A binder for this site on a Hyphomicrobiales histidine kinase had to cover a mixed surface: helices carrying leucines, small alanines and serines, interspersed with charged side chains and bordered by loops. The chemical problem was to bury the greasy parts without stranding a charge or crowding the helices.

Target sequence: MGAHQVPSLIGTSEKVVDGQTVYPPKLLDLVHLSCQTFGDPELERDVLLLFLDQVESTGRALRATTSAVERGRLYHLVKGSARGVGAFQLAALAEDGEDDPQDDAHLAATLSAIEAVSSRVDELLAI

Starting nanobody: EVQLVESGGGLVQAGGSLRLSCVASGINANVNNMAWYRQPPGNERDWVATIIGDATYYADSVKGRFTVSRDNAKNTLYLQMNSLEPEDTATYYCWDPRRYIWGQGTLVTVSS

Backbone model:
Amino acid sequence: MGAHQVPSLIGTSEKVVDGQTVYPPKLLDLVHLSCQTFGDPELERDVLLLFLDQVESTGRALRATTSAVERGRLYHLVKGSARGVGAFQLAALAEDGEDDPQDDAHLAATLSAIEAVSSRVDELLAI
Amino acid sequence: EVQLVESGGGLVQAGGSLRLSCVASGINANVNNMAWYRQPPGNERDWVATIIGDATYYADSVKGRFTVSRDNAKNTLYLQMNSLEPEDTATYYCWDPRRYIWGQGTLVTVSS
Repeated sequence: MGAHQVPSLIGTSEKVVDGQTVYPPKLLDLVHLSCQTFGDPELERDVLLLFLDQVESTGRALRATTSAVERGRLYHLVKGSARGVGAFQLAALAEDGEDDPQDDAHLAATLSAIEAVSSRVDELLAI
Repeated sequence: EVQLVESGGGLVQAGGSLRLSCVASGINANVNNMAWYRQPPGNERDWVATIIGDATYYADSVKGRFTVSRDNAKNTLYLQMNSLEPEDTATYYCWDPRRYIWGQGTLVTVSS
């Protein structure tokens, strides 16, 4: 299995680079979210607001601790929250961190993914 | 829209130092939560360093040699690279995870 890096180029809008369309990674599975909330837009909004508060709080705690045990617990919380809303890439990164809590590369990737998903949620909520 | 522009790359001898800059420009531009990546010739981009809030994180291969920092007044992210090795040869990119945008890159070549 070869190591792969974060995709090379996506801004806030879709771009065509060298004749190929470049897309951001799928940060949030809206079909999953709709299924979990029964297509109810008010429930979707409430779930996303709760997720945003939880994931940002957990991200602050992750930055504040150097304990591998506490990192593992916090990764577990991010993983669960992310799966619940359909942020499956974030959940996978958090799972990697849970499996190896002392690796700062996993921490940096998870924290960056929290920033990216939070920004996507902000856009969906128009805030 | 925000744009990121890297600079400061060049040719340097092994053991030398370089300081890279990444300037963020545009409406509401900032460098609060940023990362540096590098792409060695013929290879994929590798993570180098991340700064989020007051926290900094480094890839094992650069710990102790590289330092990420920022100057909020100038909307500029820095990467101070010391004790450079030929294996550090790469195009270096800054990345803004909230906006999901990359800079165009700046080439660093470390000769033996």

All structures and binding outcomes here were computed, and none came from an assay. Numbering runs sequentially along each chain and follows no antibody scheme. Every edit was made to the nanobody, on whichever design was the current lead.

## Round 1: positions 50 and 98

The predicted effect of T to F at position 50 plus R to Y at position 98 was much weaker binding. T50 in CDR2 had rested on target A108, while R98 in CDR3 had formed salt bridges with target E115 and D122. The variant had no reliable pose. Crowding at 50 and lost charge at 98 were both plausible causes.

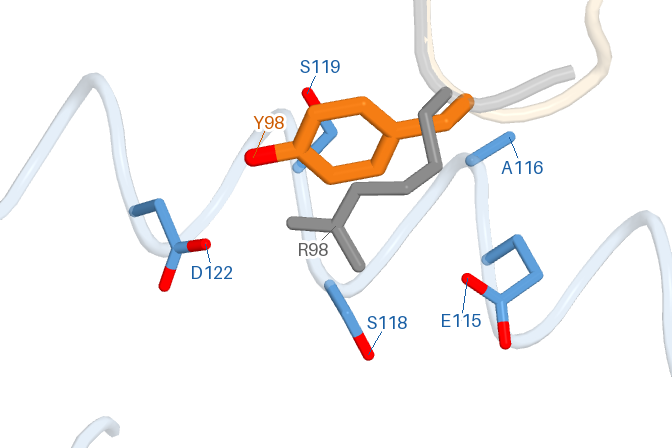
R to Y at position 98, overlaid on the earlier pose near target E115, S119 and D122, with the old side chain gray, the new one orange and target residues blue. The close-ups each come from a single predicted structure, whose polar contacts are dashed; some don't hold up in repeat predictions, and the text doesn't count them.

## Round 2: position 98

R to H at position 98 alone sharply weakened predicted binding, and no convincing complex emerged. Histidine is shorter and mostly neutral, so it probably could not replace arginine between the two target acids.

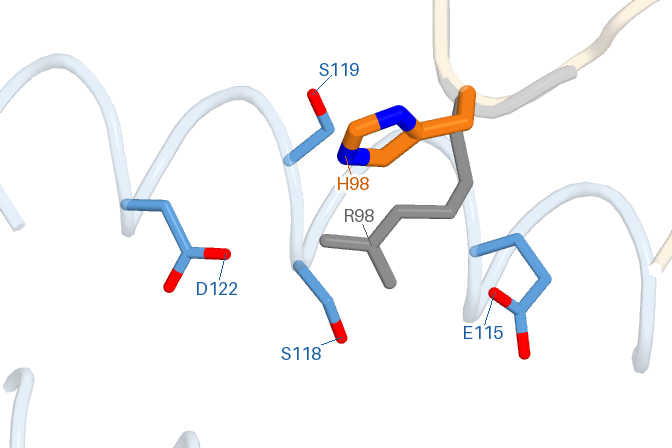
R to H at position 98, overlaid on the earlier pose near target E115, S119 and D122.

## Round 3: position 57

Under the variant with Y to N at position 57, the modelled interaction was strongly disfavoured. This CDR2 tyrosine had lain against target L107 and L111. Asparagine's placement was uncertain, but a small polar amide would presumably cover leucines poorly.

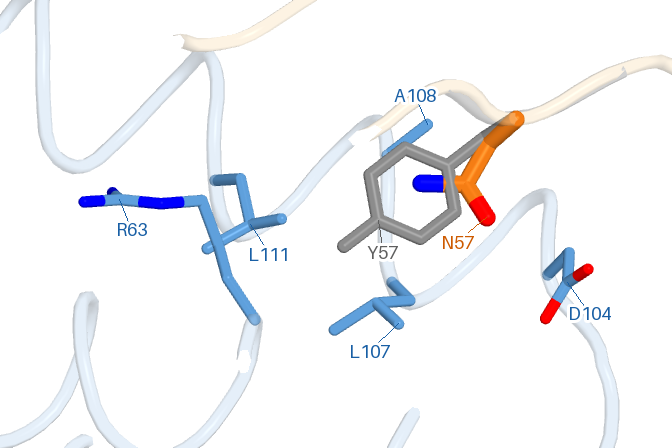
Y to N at position 57, overlaid on the earlier pose near target R63, L107 and L111.

## Round 4: positions 31 and 100

V to I at position 31 with Y to D at position 100 yielded a far looser predicted binder, with no settled pose. V31 in CDR1 had made no steady contact, whereas Y100 in CDR3 had touched target P24, P25, L27 and A116. A carboxylate on that nonpolar patch was the likelier culprit, though it was not tested alone.

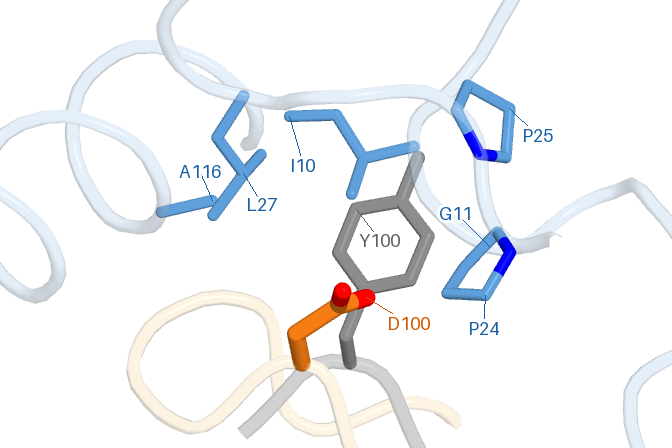
Y to D at position 100, with target P24, P25, L27 and A116.

## Round 5: position 97

With P to F at position 97 in place, expected binding fell. The proline had sat against target S112 and E115. Phenylalanine gave no dependable pose, perhaps because it added bulk against the helix and freed a CDR3 backbone that proline had restrained.

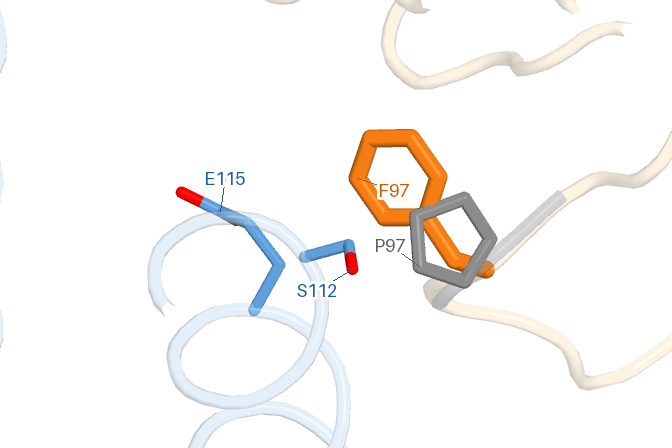
P to F at position 97, with target S112 and E115.

## Round 6: positions 28 and 52

The expected effect of N to G at position 28 and I to Y at position 52 was a large loss of binding. N28 in CDR1 had no regular partner, while I52 in CDR2 had met target R63 and L111. The variant could not be placed confidently. Tyrosine may have fitted poorly, although glycine could also have loosened CDR1.

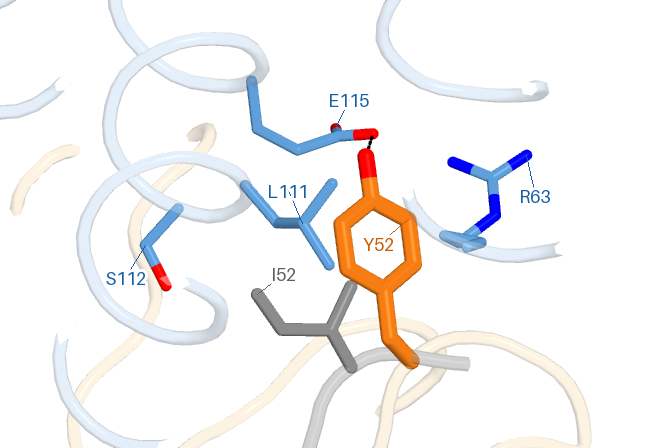
I to Y at position 52, with target R63, L111 and E115.

## Round 7: positions 100 and 101

Y to M at position 100 with I to L at position 101 weakened predicted binding. Methionine kept target P24 and L27 but lost P25 and A116, and neither residue at 101 steadily touched the target. A flexible chain seemingly covered this patch less well than a ring.

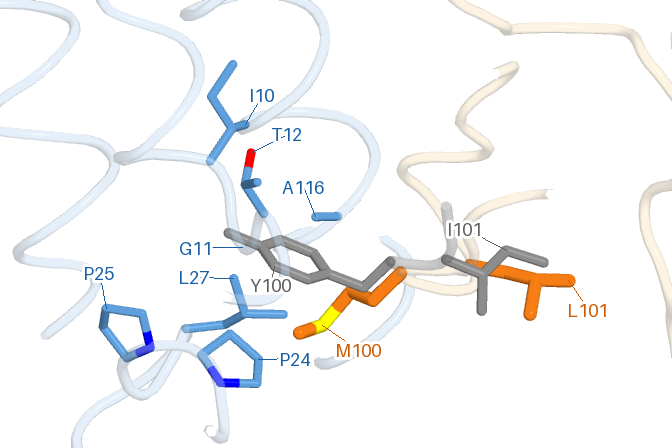
Y to M at position 100 and I to L at position 101, with target P24, P25, L27 and A116.

## Round 8: position 58

Under Y to E at position 58, the computed interaction was heavily disfavoured, leaving no trustworthy pose. Y58 in CDR2 had only grazed target D104, so lost contact explained little. Repulsion from that aspartate or disturbed CDR2 structure might have contributed.

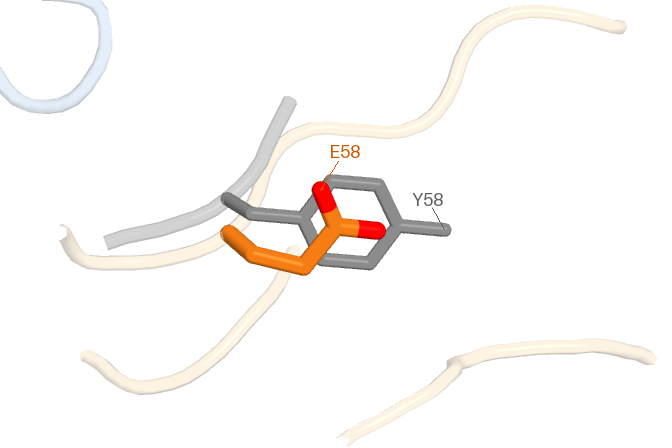
Y to E at position 58, with no target residue near enough to draw.

## Round 9: positions 33 and 99

N to K at position 33 with R to N at position 99 gave a much looser binder in the model. N33 in CDR1 had hydrogen-bonded to target E115, and R99 in CDR3 had lacked a steady partner. Lysine might have been too long for that spot despite its complementary charge, but the pose was too uncertain to tell.

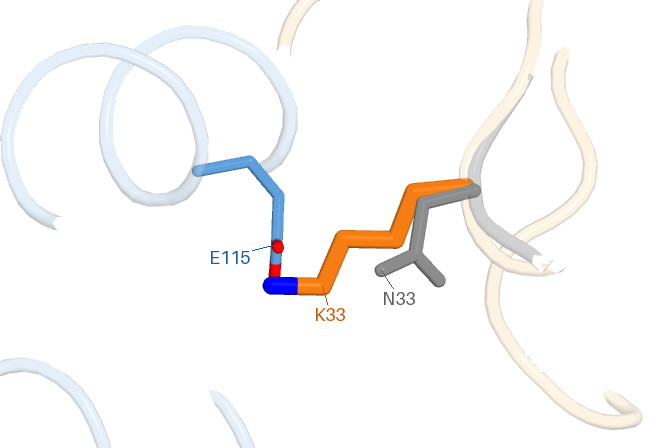
N to K at position 33, overlaid on the earlier pose near target E115.

## Round 10: positions 53 and 99

With G to D at position 53 and R to G at position 99, predicted binding rose greatly, and this became the current lead. Neither original residue had held a steady contact. G99 now just brushed target P25, and D53 in CDR2 sat near target E115, an unpromising pairing of like charges.

The pose shifted, however. N33 gained packing and hydrogen bonds with target S112, including its backbone, while I52 and A55 lost their packing on target R63, and Y57 left target L107. The benefit probably came from this reseating, though neither edit could be credited alone.

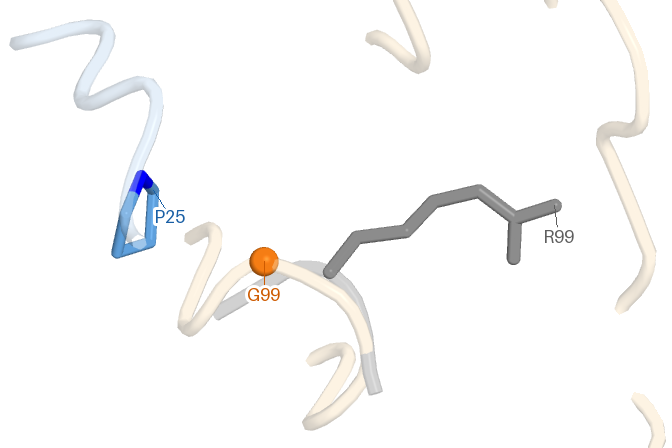
R to G at position 99 near target P25, with the old binder overlaid on the new pose.

## Round 11: position 100

The computed effect of Y to S at position 100 was far weaker binding. In the current lead, Y100 had nestled against target P25, L27 and Q89. Serine gave no credible pose, presumably being too small and polar to fill that space.

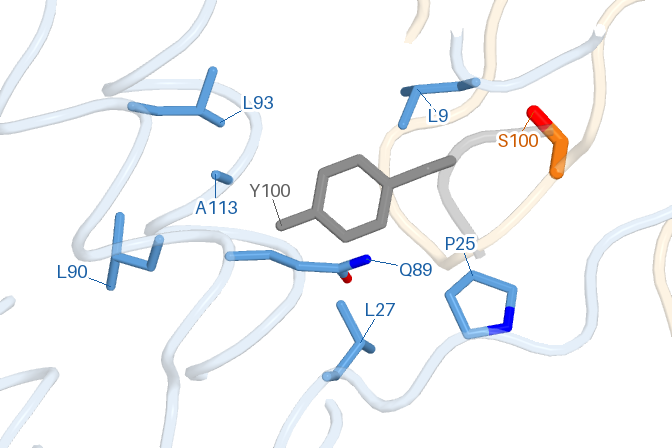
Y to S at position 100, overlaid on the earlier pose near target P25, L27 and Q89.

## Round 12: positions 52 and 99

I to Y at position 52 with G to N at position 99 greatly weakened modelled binding. Isoleucine had touched target L111 and E115. Tyrosine kept L111, reached target R63 and hydrogen-bonded to E115, while N99 lost the light touch on target P25. The pose moved, and D53 gained a salt bridge with target R63, but N33 lost all its contacts with target S112. Those seemed to matter more than the new bonds.

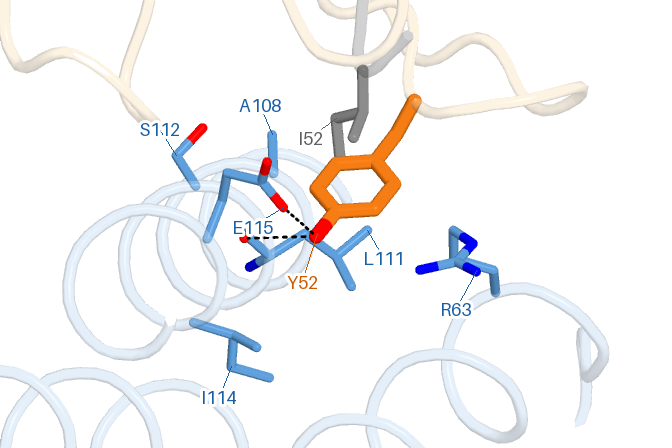
I to Y at position 52, with target R63, L111, S112 and E115.

## Round 13: positions 53 and 98

Under D to N at position 53 and R to S at position 98, interaction was predicted to be strongly disfavoured, with no clear pose. The amide removed the like charge near target E115, but serine dropped the long side chain that had by then been leaning on target A116. Either edit could have been responsible.

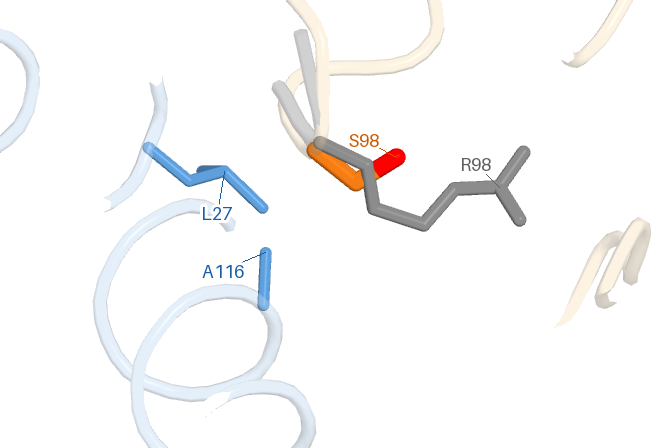
R to S at position 98, with target L27 and A116.

## Round 14: position 100

Y to F at position 100 yielded a tighter predicted binder and was carried forward. The ring kept target L27 and Q89 and lost P25, while its backbone gained a hydrogen bond to target T12. Binder W102 lost contact with target I10. The largely nonpolar pocket apparently suited a ring with no hydroxyl to bury.

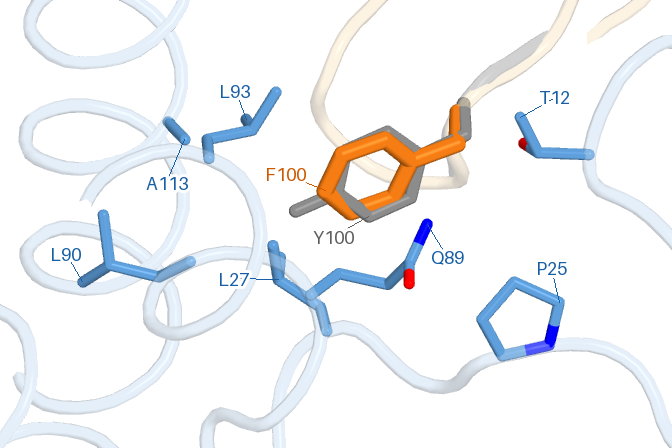
Y to F at position 100, with target T12, P25, L27 and Q89.

## Round 15: position 95

With W to L at position 95, computed binding fell steeply and the pose became unreliable. This CDR3 tryptophan had pressed on target S112. Leucine probably left a gap there or supported the loop less well.

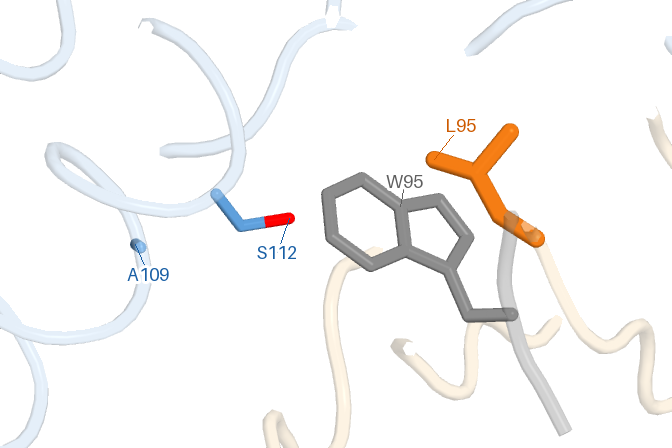
W to L at position 95, with target A109 and S112.

## Round 16: position 55

The predicted effect of A to L at position 55 was much weaker binding. The CDR2 alanine had scarcely reached target R63. Leucine packed against it, but the pose shifted, suggesting that the extra bulk pushed the binder out of a better seat.

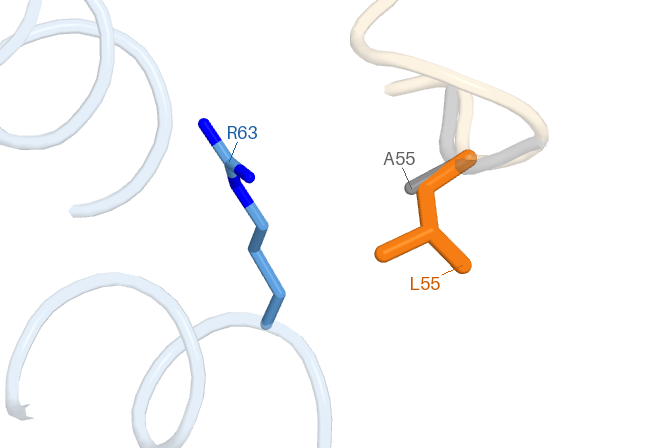
A to L at position 55 near target R63, with the old binder overlaid on the new pose.

## Round 17: positions 32 and 57

N to D at position 32 with Y to L at position 57 improved predicted binding, and both edits were kept. Position 32 in CDR1 had no steady contact before or after. Y57 had hydrogen-bonded to target R63 and touched L111, whereas leucine settled on target A108. Binder D46 also picked up target A3. Given round 3, position 57 seemed to need nonpolar bulk more than a ring, though D32 may have helped indirectly.

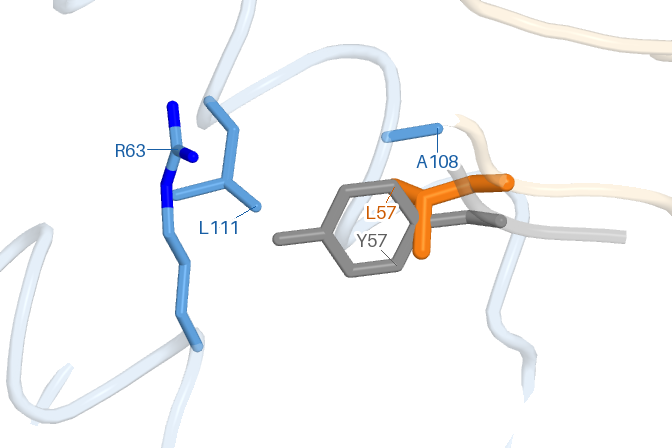
Y to L at position 57, with target R63, A108 and L111.

## Round 18: positions 53 and 97

Under D to E at position 53 and P to Y at position 97, the expected interaction was severely disfavoured, with no well-defined pose. Glutamate lengthened an acid already near target E115, and tyrosine replaced a proline fitted against target S112 and A116. The result echoed the aromatic edit in round 5, although the two edits here were not separated.

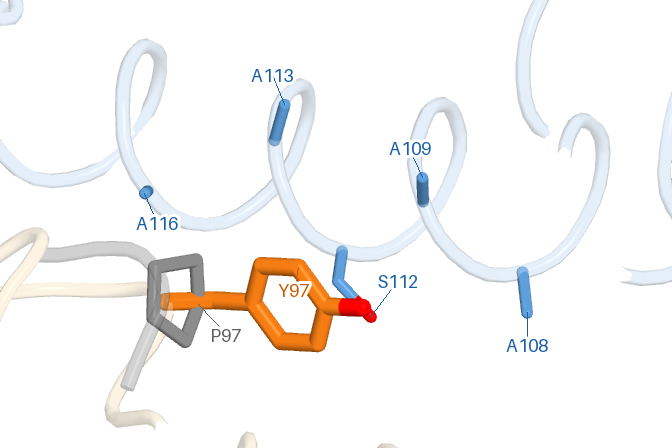
P to Y at position 97, with target A109, S112, A113 and A116.

## What the predictions favoured

The best design came from round 17, with a confidently modelled interface and far stronger predicted binding than the start. It carried D32, D53, L57, G99 and F100.

Final nanobody: EVQLVESGGGLVQAGGSLRLSCVASGINANVDNMAWYRQPPGNERDWVATIIDDATLYADSVKGRFTVSRDNAKNTLYLQMNSLEPEDTATYYCWDPRGFIWGQGTLVTVSS

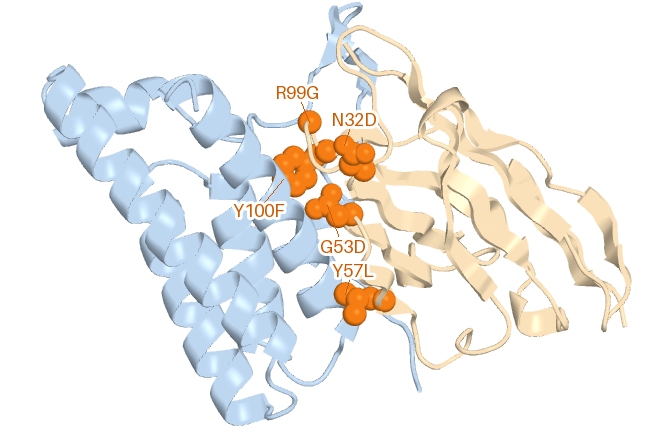
The final complex, with the target pale blue, the binder pale orange and the side chains that differ from the start as orange spheres.

The predictions favoured a close fit along the target helix from A108 to A116. Binder N33 supplied a short polar group for the backbone of target S112, with broad W95 and compact P97 alongside. Modest side chains at binder T50, I52 and L57 covered target A108 and L111. Binder F100 set a plain aromatic ring among target L9, L27, Q89 and L93. The framework contributed too, although these positions were never varied: W47 met target H4, D104, A105 and A108, and Y37 and W102 covered target L9.

The models favoured keeping R98 and Y58, small residues at 55 and 99, and the D53 and G99 pair together, despite the nearby target E115. They argued against small polar residues at 57 or 100, a smaller side chain at 95, and aromatics at 97 or, less certainly, at 52. Above all, added contacts were not expected to help when they cost the binder its seat on target S112.